An isoleucine on a loop of the target, a putative pre-16S rRNA nuclease from Bacillota, offered a hydrophobic knob that both helices of a 67-residue minibinder gathered around. From there the site stretched across the target's helices, mixing nonpolar patches with charged side chains. All structures and binding effects described here were computed, not measured.

Target sequence: MRYLGLDLGTKTLGVSLSDRLGLIASTYKTIRFNENDYESALNQLEEIISEFKVEKIVLGLPKNMNNSLGFASERSMNFKKMIEEKYNIEVILQDERLSSVEANNIMIKNDTSRKKRKKSVDSLAANIILQSYLDKIKKE

Starting binder: SEEEIRETEIMIKKAYEDLQLLSEIDNILKKSKEPDAKRKRAEIKEIKRNYYEKIRILKKRLKRLKQ

Modelled complex:
Amino acid sequence: MRYLGLDLGTKTLGVSLSDRLGLIASTYKTIRFNENDYESALNQLEEIISEFKVEKIVLGLPKNMNNSLGFASERSMNFKKMIEEKYNIEVILQDERLSSVEANNIMIKNDTSRKKRKKSVDSLAANIILQSYLDKIKKE
Amino acid sequence: SEEEIRETEIMIKKAYEDLQLLSEIDNILKKSKEPDAKRKRAEIKEIKRNYYEKIRILKKRLKRLKQ
């Protein structure tokens, strides 16, 4: 059973994939789309879902530091509905441990050449989300 | 199989790349004066620990596949 991990931003969708056993997650890629064009992001998932025969999706649910829900949380919840409607695949919302926005902001404040870093941060966040879920269900 | 070996090797490589990125974030936080830097560093250390465990499991799988 292959799982897909997702970290949704306003311009990027970080993607991770599990092994065939659904045990170990690995970073895969970052999908780019025009700001707020979530339909484009949704459509680009089709090839990945088909190629790897993805059976479940784990989507990050970002929360503010005060544990409150905001625009990012609603964005993720809406994207979950879009995925389930189009692909008929169960989407699980997983609380984020390390926000890609936080990680990116930390790295930007300290410089440095940054297009490559941004892609890496988005897929890293997606991988942490997916692995956290896989570790949780393994214990259960 | 050769396919499984290559896939496992790629997963290990990507895990080390992720660890490098996590270490960069931690080094920045080490110098930070932000009030929540200590909490964020603790979170990153736990994530890194999980990555090292994942690499250990993958290396064991790789060794078994090459037998």

Each mutant was made from, and compared with, the working design, meaning the best binder up to that point.

## Mutant 1: M11H and I28K

In the starting binder, Met11 lay against the target's Asp19, Ile24 and Ser26, and Ile28 against its Ile106, Met107 and Asn110. The predicted verdict on M11H with I28K was reduced binding. His11 kept only Ser26, now with a hydrogen bond, and Lys28 lost Met107. Each polar replacement gave up a hydrophobic partner, so either could have been responsible. Neither was kept.

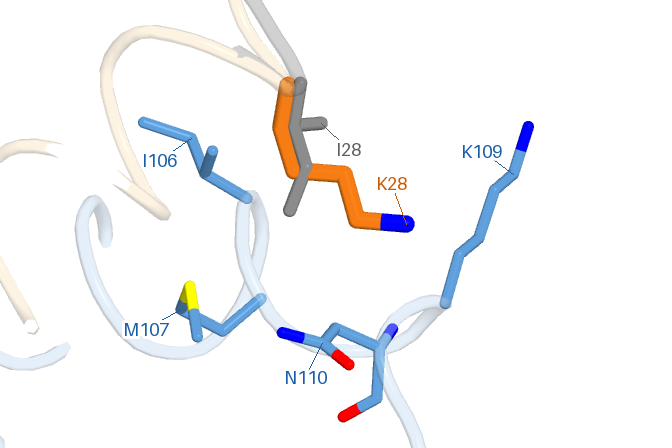
I28K near target Ile106, Met107 and Asn110, with the old side chain in gray, the new one in orange and target residues in blue. Dashes in these pictures mark polar contacts in a single prediction; a bond that most other predictions lack is treated as absent in the text.

## Mutant 2: D36W and Y51M

The binder's Asp36 sat near the like charge of target Glu102, while Tyr51 hydrogen-bonded to target Asn127. For D36W with Y51M, the predicted call was essentially no effect on binding. Trp36 found no lasting partner, and Met51 only grazed Asn127. Polar contacts formed and broke elsewhere, perhaps balancing out. The starting binder remained the working design.

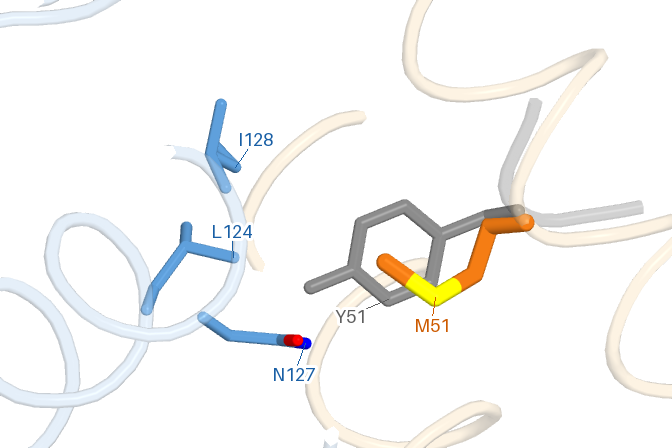
Y51M beside target Leu124, Asn127 and Ile128.

## Mutant 3: E43L and E53R

On the binder's second helix, Glu43 rested against target Arg97 in a salt bridge, whereas Glu53 had no steady partner. The E43L/E53R variant showed better predicted binding. Leu43 still leaned on Arg97, whose long carbon stem can suit a nonpolar neighbour, and Arg53 formed a salt bridge with target Asp135. Binder Lys54 also settled against target Gln131. Either mutation may have supplied the gain, and both entered the working design.

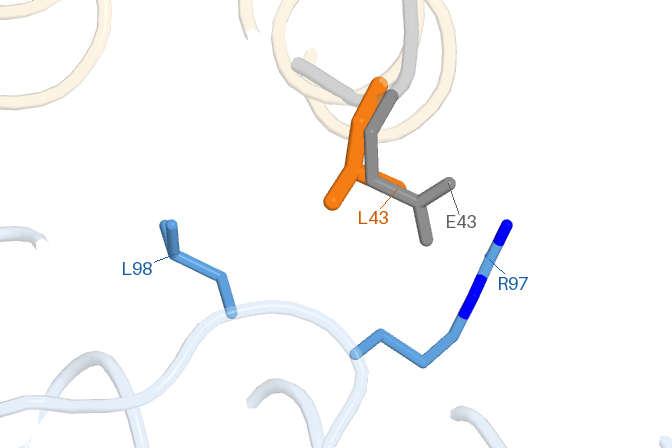
E43L beside target Arg97 and Leu98.

## Mutant 4: I25M

Ile25, on the binder's first helix, touched the target's Ile106 and Met107. The I25M variant was predicted to bind the target better. Met25 held both contacts and added target Ala103, suggesting that a longer, unbranched side chain filled this nonpolar patch more completely. The mutation was carried forward.

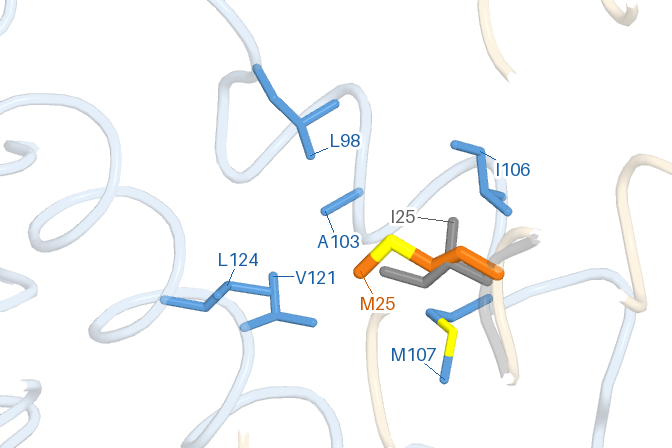
I25M among target residues including Ala103, Ile106 and Met107.

## Mutant 5: L58W

The binder's Leu58 was one of the residues surrounding target Ile24. The computed verdict on L58W was greatly reduced binding. Trp58 touched Ile24 and reached target Ser26, but binder Met11 lost its hold on both, and on target Asp19. The large ring probably crowded out its neighbour, a reminder to look beyond the mutated residue. Leucine stayed.

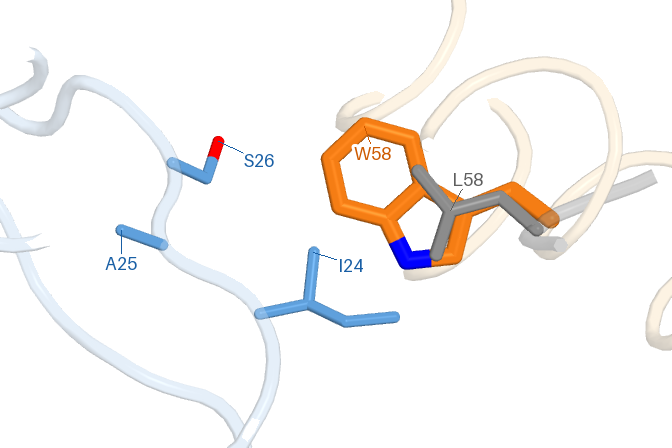
L58W beside target Ile24, Ala25 and Ser26.

## Mutant 6: L58F

L58F put a smaller aromatic ring in place of the same leucine against target Ile24. The predicted call was much weaker binding. Phe58 maintained that contact, but binder Met11 again lost it. Even a single flat ring seemed to share the knob less well than leucine did, and the mutation was dropped.

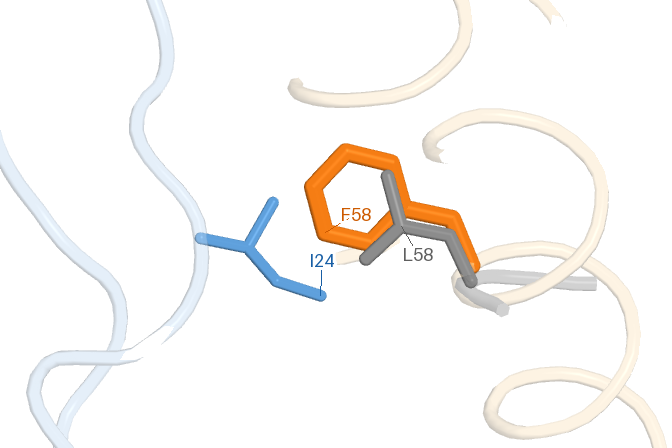
L58F beside target Ile24.

## Mutant 7: D18W and R53S

Binder Asp18 lay on target Leu124, and Arg53 paired with target Asp135 near the like charge of target Lys138. The D18W/R53S variant showed far poorer modelled binding. Trp18 spread over the target's Thr27, Leu124, Asn127 and Ile128, while Ser53 made no stable contact. Binder Leu22 and Ile47 lost their respective contacts with target Leu124 and Leu98. The missing salt bridge, the disturbed packing or both may have outweighed the tryptophan's wider reach. Both mutations were discarded.

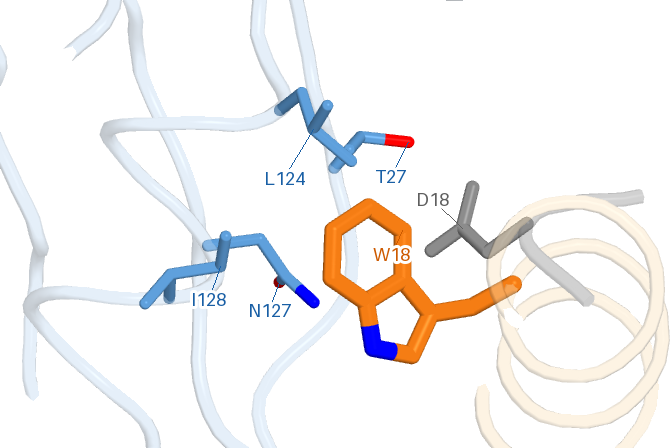
D18W with target Thr27, Leu124, Asn127 and Ile128.

## Mutant 8: L22D and L29V

Two leucines of the binder's first helix, Leu22 and Leu29, met target Leu124 and Ile106 respectively. The L22D/L29V variant was expected to bind the target far worse. It could not be placed reliably on the target, so its contacts offered no explanation. In general, a carboxylate is costly to bury against leucine, and valine has less reach and favors helices less than leucine does. Both leucines were retained.

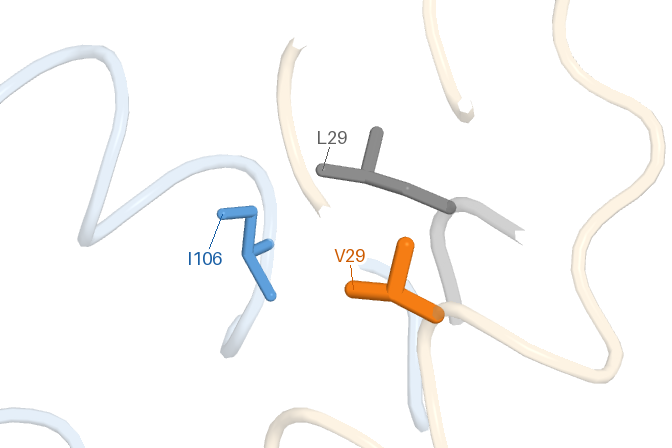
L29V near target Ile106.

## Mutant 9: L21A and L58E

In the working design, Leu21 touched target Ser120 and Leu124, and Leu58 touched target Ile24. The predicted verdict on L21A with L58E was sharply reduced binding. The binder shifted on the target: Ala21 kept only Ser120, Glu58 left Ile24 and merely brushed target Asp19, and binder Met11 lost its packing. Removing two hydrophobic supports at once plausibly let the helices slide. The pair was rejected.

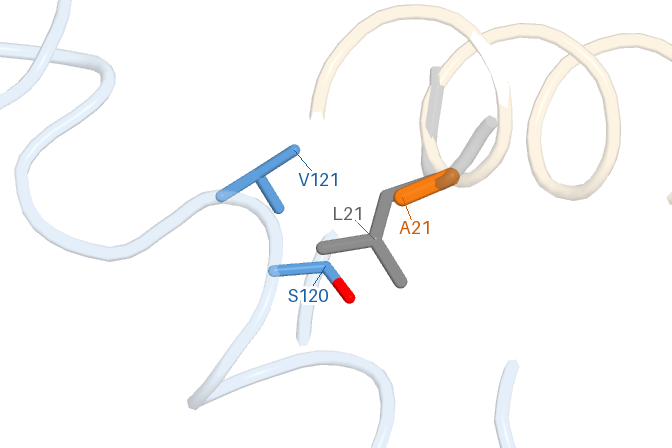
L21A near target Ser120 and Val121, with the old binder laid onto the new pose.

## Mutant 10: E24D and I28F

Binder Glu24 lay along target Met107 and formed a salt bridge with target Arg117, while Ile28 met the target's Ile106, Met107 and Asn110. For E24D with I28F, the computed call was weaker binding. The shorter Asp24 lost the bridge and hardly reached Met107, and Phe28 traded Met107 for target Lys109. Poorer cover of that methionine was a possible cause, though the mutations were not separated. Neither was adopted.

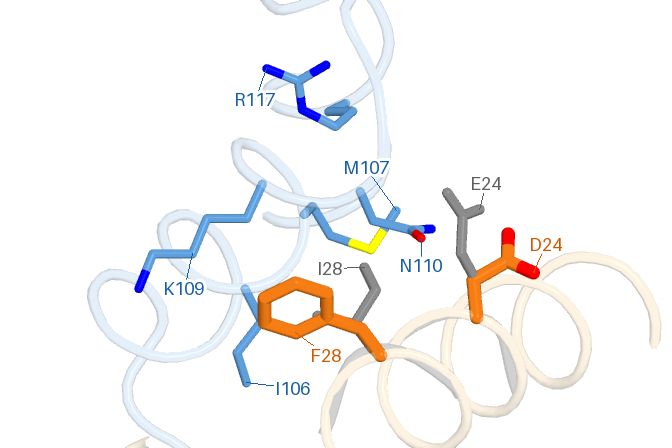
I28F and E24D with target Ile106, Met107, Lys109, Asn110 and Arg117.

## Mutant 11: E24M and K54N

Binder Glu24, the partner of target Met107 and Arg117, changed here along with Lys54, which touched target Ile24 and hydrogen-bonded to the target's Gln131 and Ala25 backbone. The E24M/K54N variant showed better computed binding. Met24 stayed on Met107 without the salt bridge, and Asn54 kept Ile24 and the Gln131 hydrogen bond.

No new contact explained the gain. Methionine may have suited the nonpolar Met107 better, or neutral asparagine may have been easier than lysine to shield from water beside Ile24. Both mutations joined the working design.

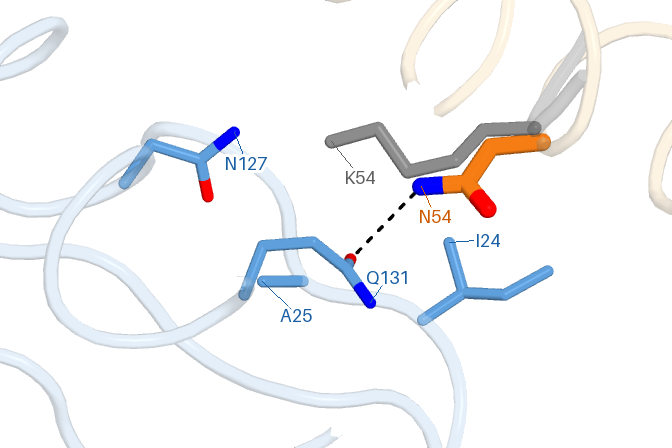
K54N with target Ile24, Ala25, Asn127 and Gln131.

## Mutant 12: M24I

The binder's new Met24 rested on target Met107. The M24I variant was predicted to bind the target about equally well. Isoleucine made the same contact, so this position appeared to accept either nonpolar shape. Methionine remained in place.

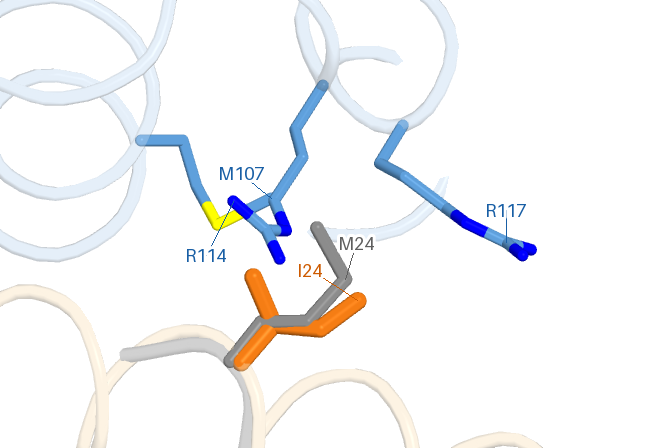
M24I near target Met107, Arg114 and Arg117.

## Mutant 13: M11K and L22M

Binder Met11 spanned the target's Asp19, Ile24 and Ser26, and Leu22 met target Leu124. The modelled verdict on M11K with L22M was reduced binding. Met22 preserved its contact, but Lys11 retained only Ser26, and the salt bridge from binder Glu3 to target Arg20 disappeared. The resemblance to His11 in the first mutant hinted that position 11 needed a nonpolar chain, although it was never mutated alone. The working design stood.

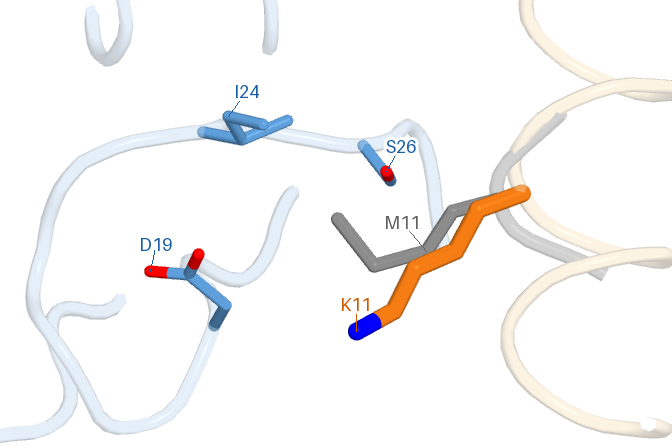
M11K beside target Asp19, Ile24 and Ser26.

## Mutant 14: K40R

By this stage, binder Lys40 only skimmed the target's Glu102 and Ile106. The predicted call on K40R was no real change in binding. Arg40 was just as loosely engaged, and exchanging one positive side chain for another probably mattered little at so marginal a contact. Lysine was kept.

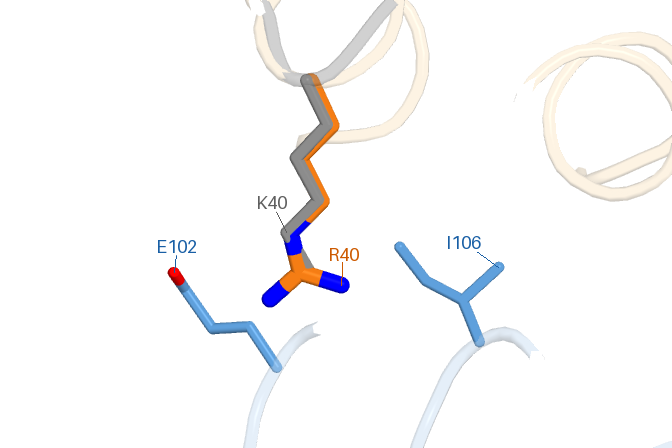
K40R near target Glu102 and Ile106.

## Mutant 15: K14Y

Binder Lys14 made glancing contact with the target's strand at Ser26, Thr27 and Tyr28. The K14Y variant showed roughly unchanged predicted binding. Tyr14 brushed target Ser26, Thr27 and Lys119, apparently finding nowhere to bury its ring. It was not carried forward.

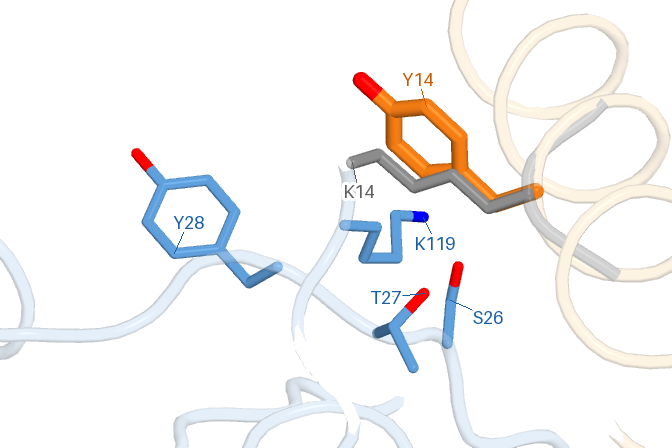
K14Y with target Ser26, Thr27, Tyr28 and Lys119.

## Mutant 16: M25Q and L58F

Binder Met25 covered target Ala103, Ile106 and Met107, while Leu58 sat on target Ile24. The M25Q/L58F variant was computed to bind the target much worse. The polar Gln25 lost Ala103, and although Phe58 touched Ile24, binder Met11 once more parted from it. L58F alone had already caused a large predicted loss, so the cost of glutamine could not be read from this pair. Both were set aside.

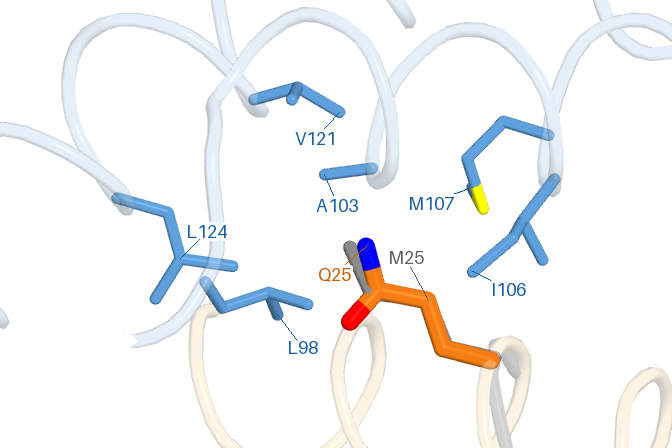
M25Q among target residues including Ala103, Ile106 and Met107.

## Mutant 17: D18H and R61E

Binder Asp18 touched target Leu124, and Arg61 formed a salt bridge with target Asp19. The predicted verdict on D18H with R61E was greatly reduced binding. His18 kept Leu124, added target Thr27 and Asn127, and hydrogen-bonded to target Ser123, but Glu61 had no steady partner. Reversing the charge that faced Asp19 was a plausible cause. However, both mutants with a ring at position 18 fared badly, so histidine could also have contributed. Neither mutation was kept.

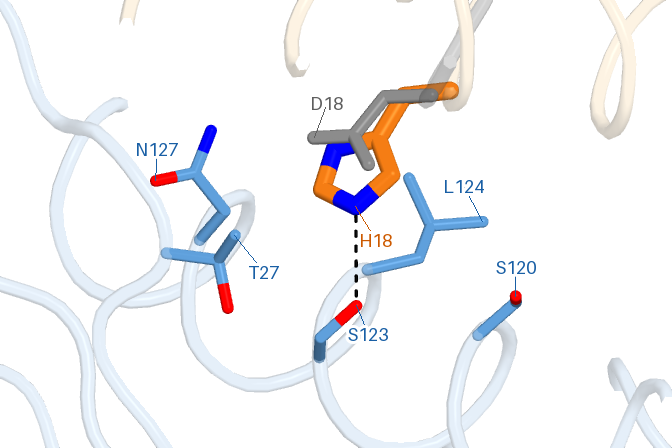
D18H with target Thr27, Ser123, Leu124 and Asn127.

## Mutant 18: K14R

K14R replaced the binder lysine that lightly touched target Ser26, Thr27 and Tyr28. The computed call was about the same binding. Arg14 hydrogen-bonded to the Thr27 backbone and lay against Tyr28, and binder Asp18 also engaged Thr27. These hydrogen bonds may have done little more than replace bonds to water. The working design was unchanged.

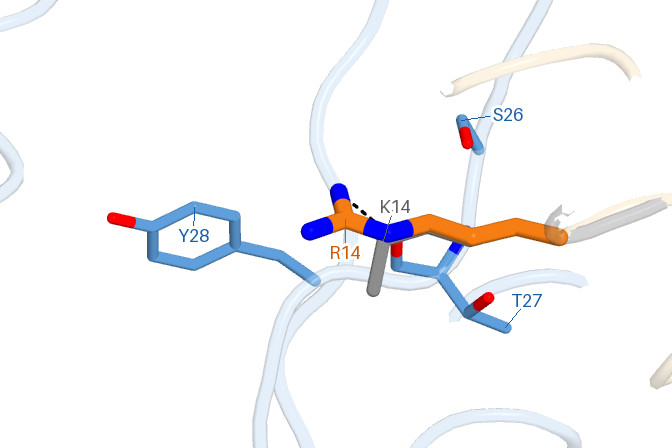
K14R beside target Ser26, Thr27 and Tyr28.

## The resulting design and what the target favored

The best design overall was mutant 11, which carried E24M, I25M, E43L, E53R and K54N. Its predicted binding was far better than that of the starting binder, and its interface was modelled with confidence.

Final binder: SEEEIRETEIMIKKAYEDLQLLSMMDNILKKSKEPDAKRKRALIKEIKRNYYRNIRILKKRLKRLKQ

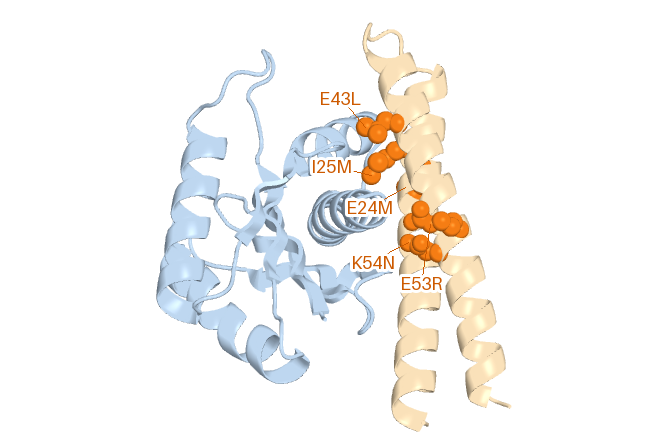
The whole final complex, with the target in pale blue, the binder in pale orange and the side chains that differ from the start as orange spheres.

The predictions favored nonpolar, non-aromatic side chains on three patches. Around target Ile24, they favored binder Met11 and Leu58, accompanied by Ile57. Target Leu124 was covered by binder Leu21 and Leu22. On the target helix bearing Ala103, Ile106 and Met107, they favored binder Met25, the only gain traced to a single mutation, flanked by Ile28, Leu29 and either methionine or isoleucine at position 24.

Around these patches, the favored design matched charges, with binder Arg53 facing target Asp135 and binder Arg61 facing target Asp19. It also set Leu43 against target Arg97 and Leu98, and offered the neutral Asn54 to target Gln131, although the evidence for all four positions came from paired mutations. Binder positions 14 and 40 tolerated the replacements tried without benefiting from them.

The predictions argued most clearly against an aromatic ring at binder position 58. With the lesser certainty of paired mutations, they also disfavored polar or shorter residues on the hydrophobic patches, rings at positions 18 and 28, and loss of the arginine at 53 or 61. A larger side chain was a poor trade when its new contacts came at the expense of its neighbours' hydrophobic packing.